Substitutions in an antibody Fv designed against MraZ

The target was the transcriptional regulator MraZ from Sedimentisphaera, possibly represented by a single domain. The modelled site lay along a helix carrying both charged and hydrophobic side chains, and extended onto nearby loops, helices and strands.

Target sequence: MAFLSGEYDHKIDPESNRVSLKVELKKMLSDTGFTGTYYLTLGERGVLCLYPEKVYEHFVFKGAPKTEGGEVKDDQIVAYERMNFGFATRCEFDKQGRLLIPQRIRRRAVLGTDIVIVGVNDHLEIWDPDRWEAYAEQMLPVHNQQHGGARKAAFEEALSRNL

Starting Fv: VH: EVQLVESGGGLVQPGGSLKLSCAASGFTSTKYLAHWVRQASGKGLEWVGRIDFEPPDYATAYAASMRGRLTISRDDSKNTAFLQMNSLKSDDTAMYYCVILARSINEQWGQGTLVTVSS VL: DIVMTQSPLSLSVTPGEPASISCRSSQSLQFAEGLTFLEWYLQKPGQSPQPLIYLASKRYSGVPDRFSGSGSGTDFTLKIIRVEAEDAGTYYCMQDLHKPYTFGQGTRLEIK

Backbone model:
């Protein structure tokens, strides 16, 4: 079974808007088969998400609600599509293994040059470090109370999706 | 209602070429994946290739045995995907299905178009 | 290429009785928690294939709840709780994790 985990401190090069991935993160991506094409998009609460191509395709095509009988879309569905497709950017790592985070999406995610990359089972999340720390401090009592630590990986993933 | 209509099949001699079409209707999005799958008579299913939805490059992928002989393309103004087949061999004889994955609908299969490669 | 192996290759079932079809992959199809890229299809006589199950266990919209998929890793099962006459045809499993995508050889279901 392959899944993404861990926290990895990184820096965005302010001139190129690229992130050089640390060796341990590159190795995890390679070992899990999370290589090749990715989609960079805004998740809930403006958290920047990096999805492997296959995960993004599932999310977009197979998991989506159906309105196939109606030509008129619900306003909520249209807003959802704008946030998830209007900000989605197809990307690949460059020859040096660096990830480009386009200026426009970086500004919408409110990211400085210091970032934390977090593995969340089927995708990566890119956070401002202070926001990540605040989230983790807020959620630690809930995690310990509900799970007793027994299913930490699955619980952390669920909390990430609800942030 | 979503409809997929394949066309362009028929009888062709070995070494020949055919261009298959898959015209999609009943949905309004150009954001769909198109796959081609074939089935020889009395045999199982074989994935041939796919084309994605992002202009202008539309990334493609092919079964390894098919690379170099097949090209998948699309024309979004006609809501149509294509399979160009070259250097056809007798073992390319099969029913060719177009398969569409699109938002808000189940995966859709066309009725197929028969390609017969025979001298 | 990932080899998909189905058993049995042919199955004859009395209406109202259960049916079970196995599929085994040569490699794990699990990508992540909750993401196992295994599909099931039914091809009725004279028709194109129709999708039944995706992600090993999730039914496509409109597929009756008598169909259920299960399994993880390399071993998968399609079950029909009470077979109906309209269920006759050939069932295929397919993996769509690694290109080229590959199908099982098919299981023909006949109704007695």

All structures and outcomes were computed, with each comparison decided by a predicted interface and none by an experiment. Binder residues are marked VH or VL and numbered sequentially along each chain; unmarked residues belong to the target. Each trial modified the running best, initially the starting Fv.

Trial 1 put glycine in place of VH Thr28, tyrosine in place of VH Arg50 and serine in place of VL Asp96. The threonine had no stable contact, whereas the arginine formed salt bridges with Glu53 and Glu57, and the aspartate with Lys54 and Lys62. The variant was predicted to bind worse and was dropped. The tyrosine only grazed the glutamates, and the serine kept just a backbone hydrogen bond to Lys54. Lost charge pairing was the likely cause, although no substitution was tested alone.

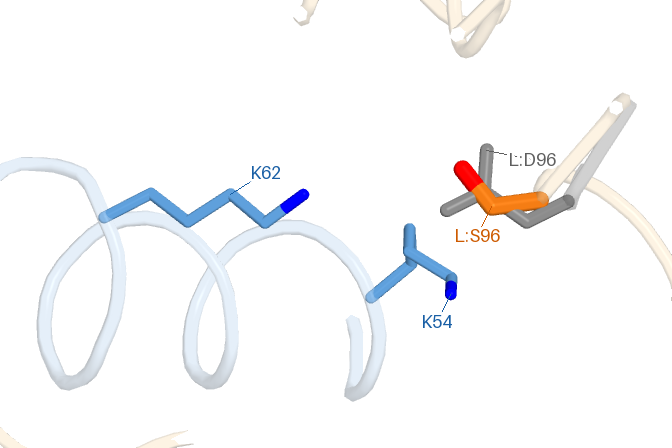
Serine (orange) in place of VL Asp96 (gray), with target residues Lys54 and Lys62 (blue). Throughout, dashed lines are the polar contacts of just the one model drawn; a bond that most other predictions lack is treated as absent in the text.

Trial 2 introduced threonine in place of VL Glu33, a CDR-L1 residue whose backbone hydrogen-bonded to Asn121. Predicted binding was stronger, and this design became the running best. Threonine kept that bond and added another to Asn121, while nearby VL Phe31 gained packing against Ala2 and Leu4. A short hydroxyl side chain probably suited the asparagine amide better than a long acidic one. Elsewhere, VH Glu107 formed a salt bridge with Lys62.

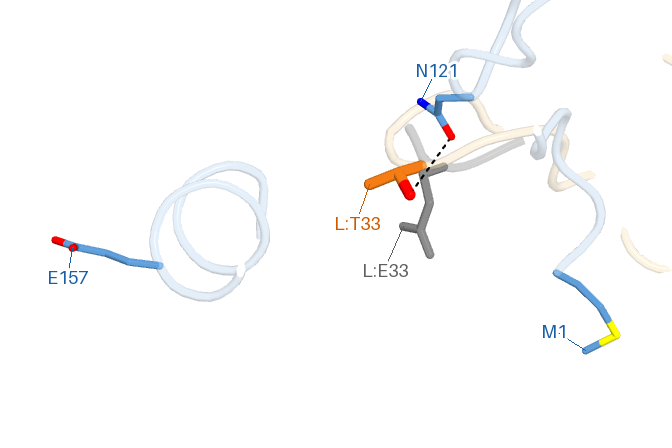
Threonine in place of VL Glu33, with target Met1, Asn121 and Glu157.

Trial 3 tested isoleucine in place of VL Ala32, which lay against Asn121 and Asp122 and shared a backbone hydrogen bond with Ala2. Predicted binding was essentially unchanged, so alanine stayed. Isoleucine reached a largely hydrophobic patch including Leu4, Phe34, Pro52 and Val55, but VL Phe31 lost contact with Ala2, Leu4 and Asp122. The two neighbours appeared to compete for one surface.

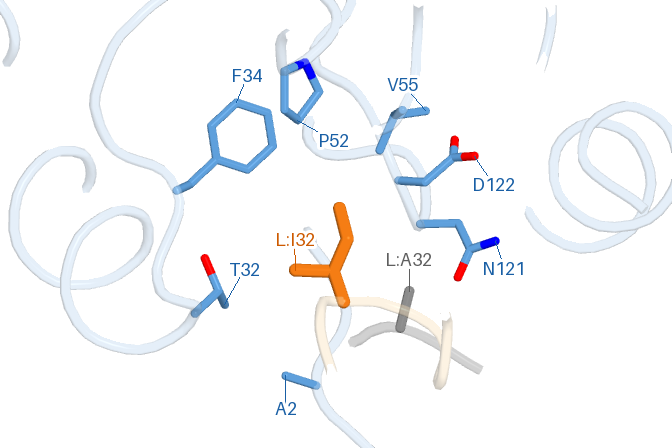
Isoleucine in place of VL Ala32, with target Ala2, Thr32, Phe34, Pro52, Val55, Asn121 and Asp122.

Trial 4 combined proline in place of VH Glu107, serine in place of VL Asp96 and arginine in place of VL Tyr101. Both acidic residues paired with Lys62, the aspartate also hydrogen-bonded to His58, and the tyrosine brushed Glu57. The modelled interaction became much weaker, and the set was discarded. The complex was too uncertain for new contacts to be assigned. Removing two partners of Lys62 was a plausible cause, though proline could also have distorted CDR-H3.

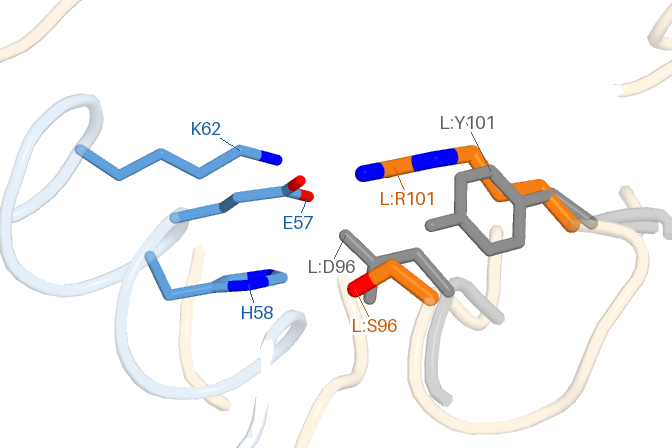
Serine in place of VL Asp96 and arginine in place of VL Tyr101, overlaid on the earlier pose with target Glu57, His58 and Lys62.

Trial 5 put isoleucine in place of VH Glu54, which lightly touched Tyr39 and Arg90, and tyrosine in place of VH Ser104, which grazed Lys66. Together they were predicted to boost binding, and both were carried forward. In CDR-H2, the isoleucine packed against Tyr39. In CDR-H3, the tyrosine lay along Pro65, Thr67, Gly70 and Val72, with a backbone hydrogen bond to Thr67 and a further hydrogen bond to Glu81. Both turned marginal contacts into packing, so either could have contributed.

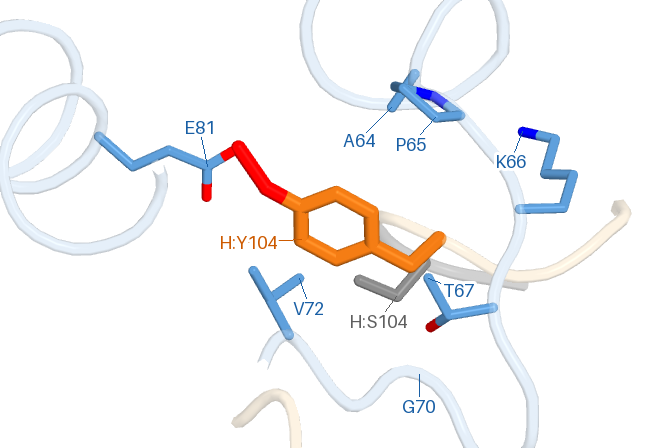
Tyrosine in place of VH Ser104, with target Ala64 to Thr67, Gly70, Val72 and Glu81.

Trial 6 introduced aspartate in place of VH Asn106, which barely reached Lys66. The modelled interaction stayed about as strong, and the running best stood. Aspartate formed a salt bridge with Lys66, but CDR-L1 traded contacts at Asn121 and Asp122 for others at Phe34. Pairing with a loop lysine may have done little more than repay the cost of displacing water.

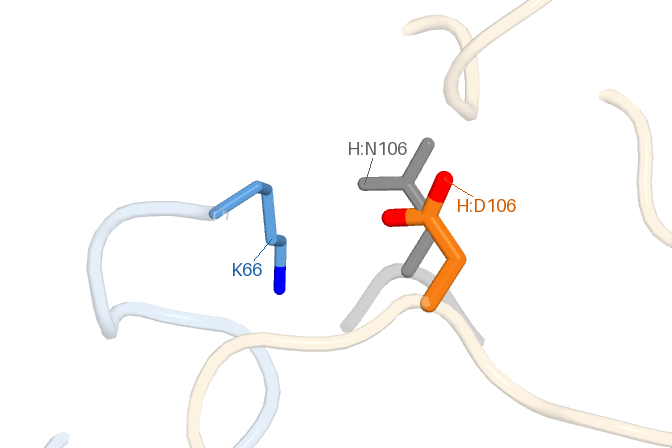
Aspartate in place of VH Asn106, with target Lys66.

Trial 7 paired serine in place of VH Phe27, which skimmed Gly69, with glutamine in place of VL Tyr54, a framework residue resting against Lys62. The variant was predicted to bind about as well and was not adopted. Serine made no lasting contact, and glutamine only brushed His58 and Lys62. Neither aromatic ring seemed essential, although shifts in CDR-L1 packing may have masked a loss.

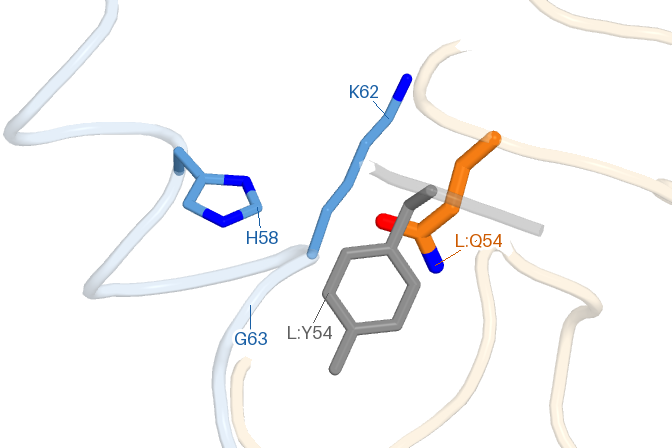
Glutamine in place of VL Tyr54, with target His58, Lys62 and Gly63.

Trial 8 tested serine in place of VH Ala102, a CDR-H3 residue in slight contact with Phe61. The substitution was predicted to diminish binding, so alanine was retained. The backbones of VH Ser102 and VH Arg103 gained hydrogen bonds to Lys66, while VH Tyr104 lost its packing against Pro65 and VL Thr33 lost a hydrogen bond to Asn121. The new bonds may have come at the expense of a better overall fit.

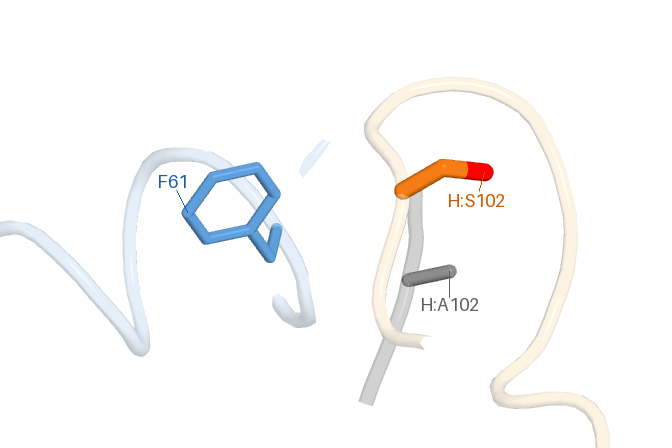
Serine in place of VH Ala102, with target Phe61.

Trial 9 combined serine in place of VH Asp52, aspartate in place of VH Asn106 and isoleucine in place of VL Leu97. VH Asp52 hydrogen-bonded to Tyr39 and formed a salt bridge with Arg90; the asparagine and leucine grazed Lys66 and Lys54, respectively. The modelled interaction grew stronger, and all three entered the running best. The isoleucine packed against Phe34, and VL Leu35 gained contact with His58, whereas the serine had no stable partner and the new aspartate scarcely reached Lys66. Added hydrophobic packing may have outweighed the lost polar contacts. The aspartate had been neutral alone, but individual contributions within this set remained unresolved.

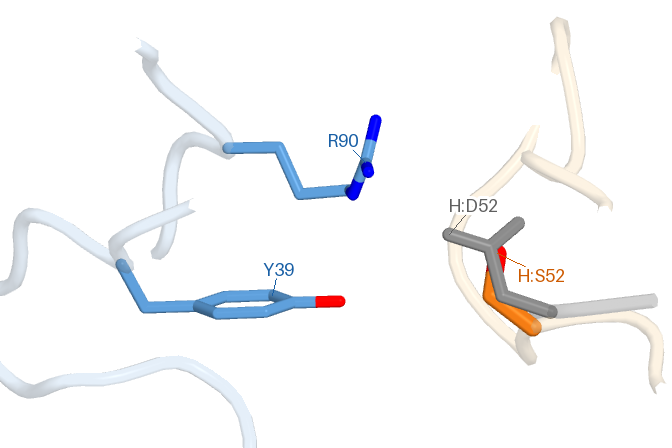
Serine in place of VH Asp52, with target Tyr39 and Arg90.

Trial 10 put glycine in place of VH Glu107 and aspartate in place of VL Glu39. Both glutamates formed salt bridges with Lys62. Predicted binding was far weaker, and neither substitution was kept. The Fv could not be placed reliably on the target. With one carboxylate removed and another on a shorter side chain, the result again suggested that the acidic cluster around Lys62 mattered.

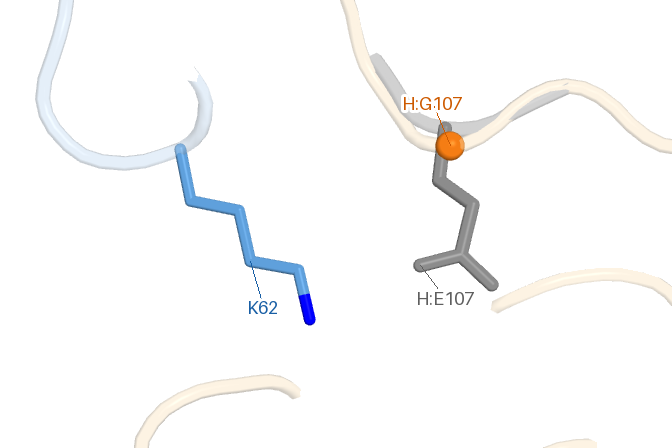
Glycine in place of VH Glu107, overlaid on the earlier pose with target Lys62.

Trial 11 introduced glycine in place of VH Ala102, serine in place of VH Tyr104 and glutamate in place of VL His98. The alanine brushed Phe61, the tyrosine engaged Glu81 and the loop from Pro65 to Val72, and the histidine lay against Gly33 and Phe34. This design was predicted to bind much worse and was set aside. Its new contacts could not be determined with confidence. Loss of the tyrosine ring, a more flexible CDR-H3 and a charge beside Phe34 were all possible causes.

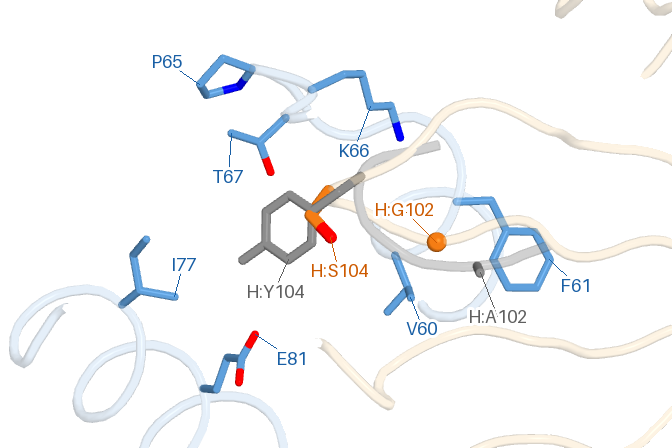
Serine in place of VH Tyr104 and glycine in place of VH Ala102, with target Val60, Phe61, Pro65 to Thr67, Ile77 and Glu81.

Trial 12 tested valine in place of VH Leu101, which packed against Phe61 and Lys62. Predicted binding hardly moved, and leucine remained. Valine touched the same residues, suggesting that a smaller aliphatic side chain sufficed.

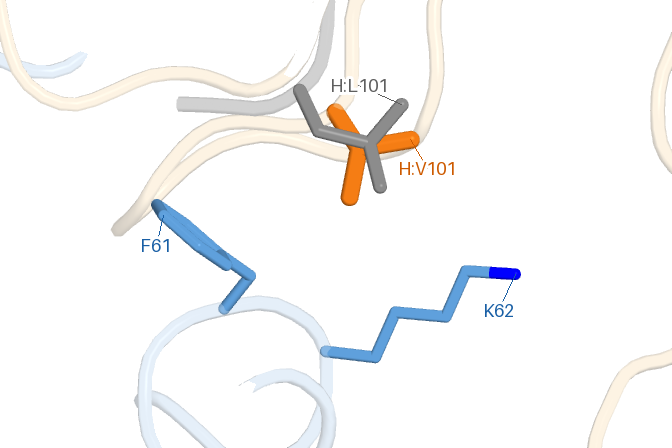
Valine in place of VH Leu101, with target Phe61 and Lys62.

Trial 13 put methionine in place of VL Phe37, a CDR-L1 residue lying against Lys54. The modelled interaction weakened, so phenylalanine was kept. Methionine made only glancing contact with the lysine, and VL Phe31 lost packing against Ala2, Leu4 and Thr32. The rigid ring probably offered a better surface for the lysine's hydrocarbon stem and helped to position CDR-L1.

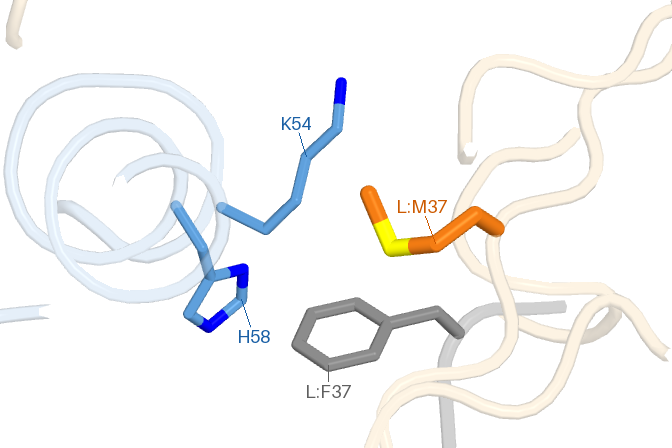
Methionine in place of VL Phe37, with target Lys54 and His58.

Trial 14 combined tyrosine in place of VH Phe53 with glutamine in place of VH Leu101. The phenylalanine sat among Tyr56, Val60, Phe61 and Phe85, and the leucine against Phe61 and Lys62. The pair was predicted to diminish binding sharply and was dropped. No dependable model of the complex emerged. Both substitutions brought polar groups to a hydrophobic patch, where burial could have been costly, but their effects were not separated.

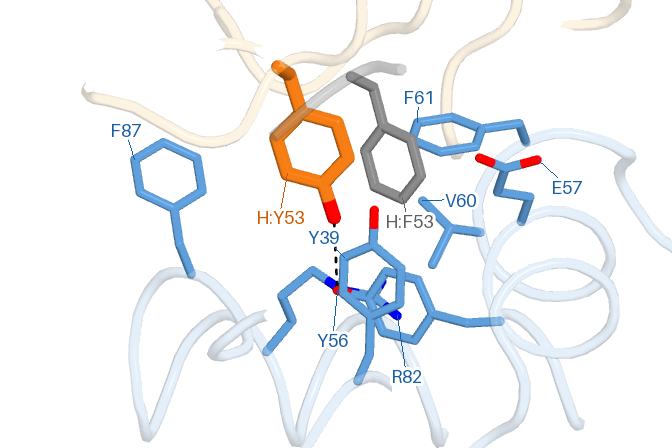
Tyrosine in place of VH Phe53, with target Tyr39, Tyr56, Glu57, Val60, Phe61, Arg82 and Phe87.

The overall best was the design from trial 9, which carried VH Ser52, VH Ile54, VH Tyr104, VH Asp106, VL Thr33 and VL Ile97. It was predicted to bind far better than the starting Fv, with moderate confidence in the modelled interface.

Final Fv: VH: EVQLVESGGGLVQPGGSLKLSCAASGFTSTKYLAHWVRQASGKGLEWVGRISFIPPDYATAYAASMRGRLTISRDDSKNTAFLQMNSLKSDDTAMYYCVILARYIDEQWGQGTLVTVSS VL: DIVMTQSPLSLSVTPGEPASISCRSSQSLQFATGLTFLEWYLQKPGQSPQPLIYLASKRYSGVPDRFSGSGSGTDFTLKIIRVEAEDAGTYYCMQDIHKPYTFGQGTRLEIK

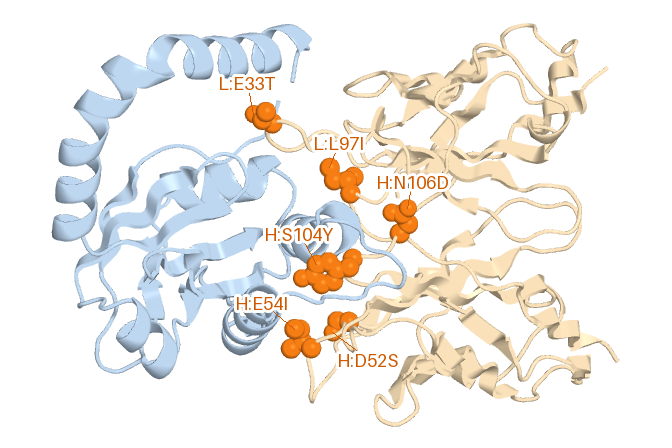
The final complex, with the target in pale blue, the binder in pale orange and side chains that differ from the start as orange spheres.

Overall, the predictions favored a binder that matched the charges of the site's central helix and covered the hydrophobic surfaces beside it. Acidic VH Glu107, VL Glu39 and VL Asp96 surrounded Lys62, with the aspartate also reaching Lys54, while basic VH Arg50, VL Lys99 and VH Arg103 met Glu57, Glu53 and Glu81, respectively. Nonpolar VH Phe53 and leucine or valine at VH position 101 covered Phe61, and VL Phe31 covered the patch around Phe34. Single substitutions supported a short hydrogen-bonding side chain at VL position 33, an aromatic ring at VL position 37 and alanine over serine at VH position 102. Support for tyrosine at VH position 104 and isoleucine at VH position 54 and VL position 97 came only from combinations. The predictions disfavored sets of substitutions that thinned the acidic cluster, added polar groups near Phe61 or removed the VH Tyr104 ring, and they did not reliably reward new contacts that displaced existing ones.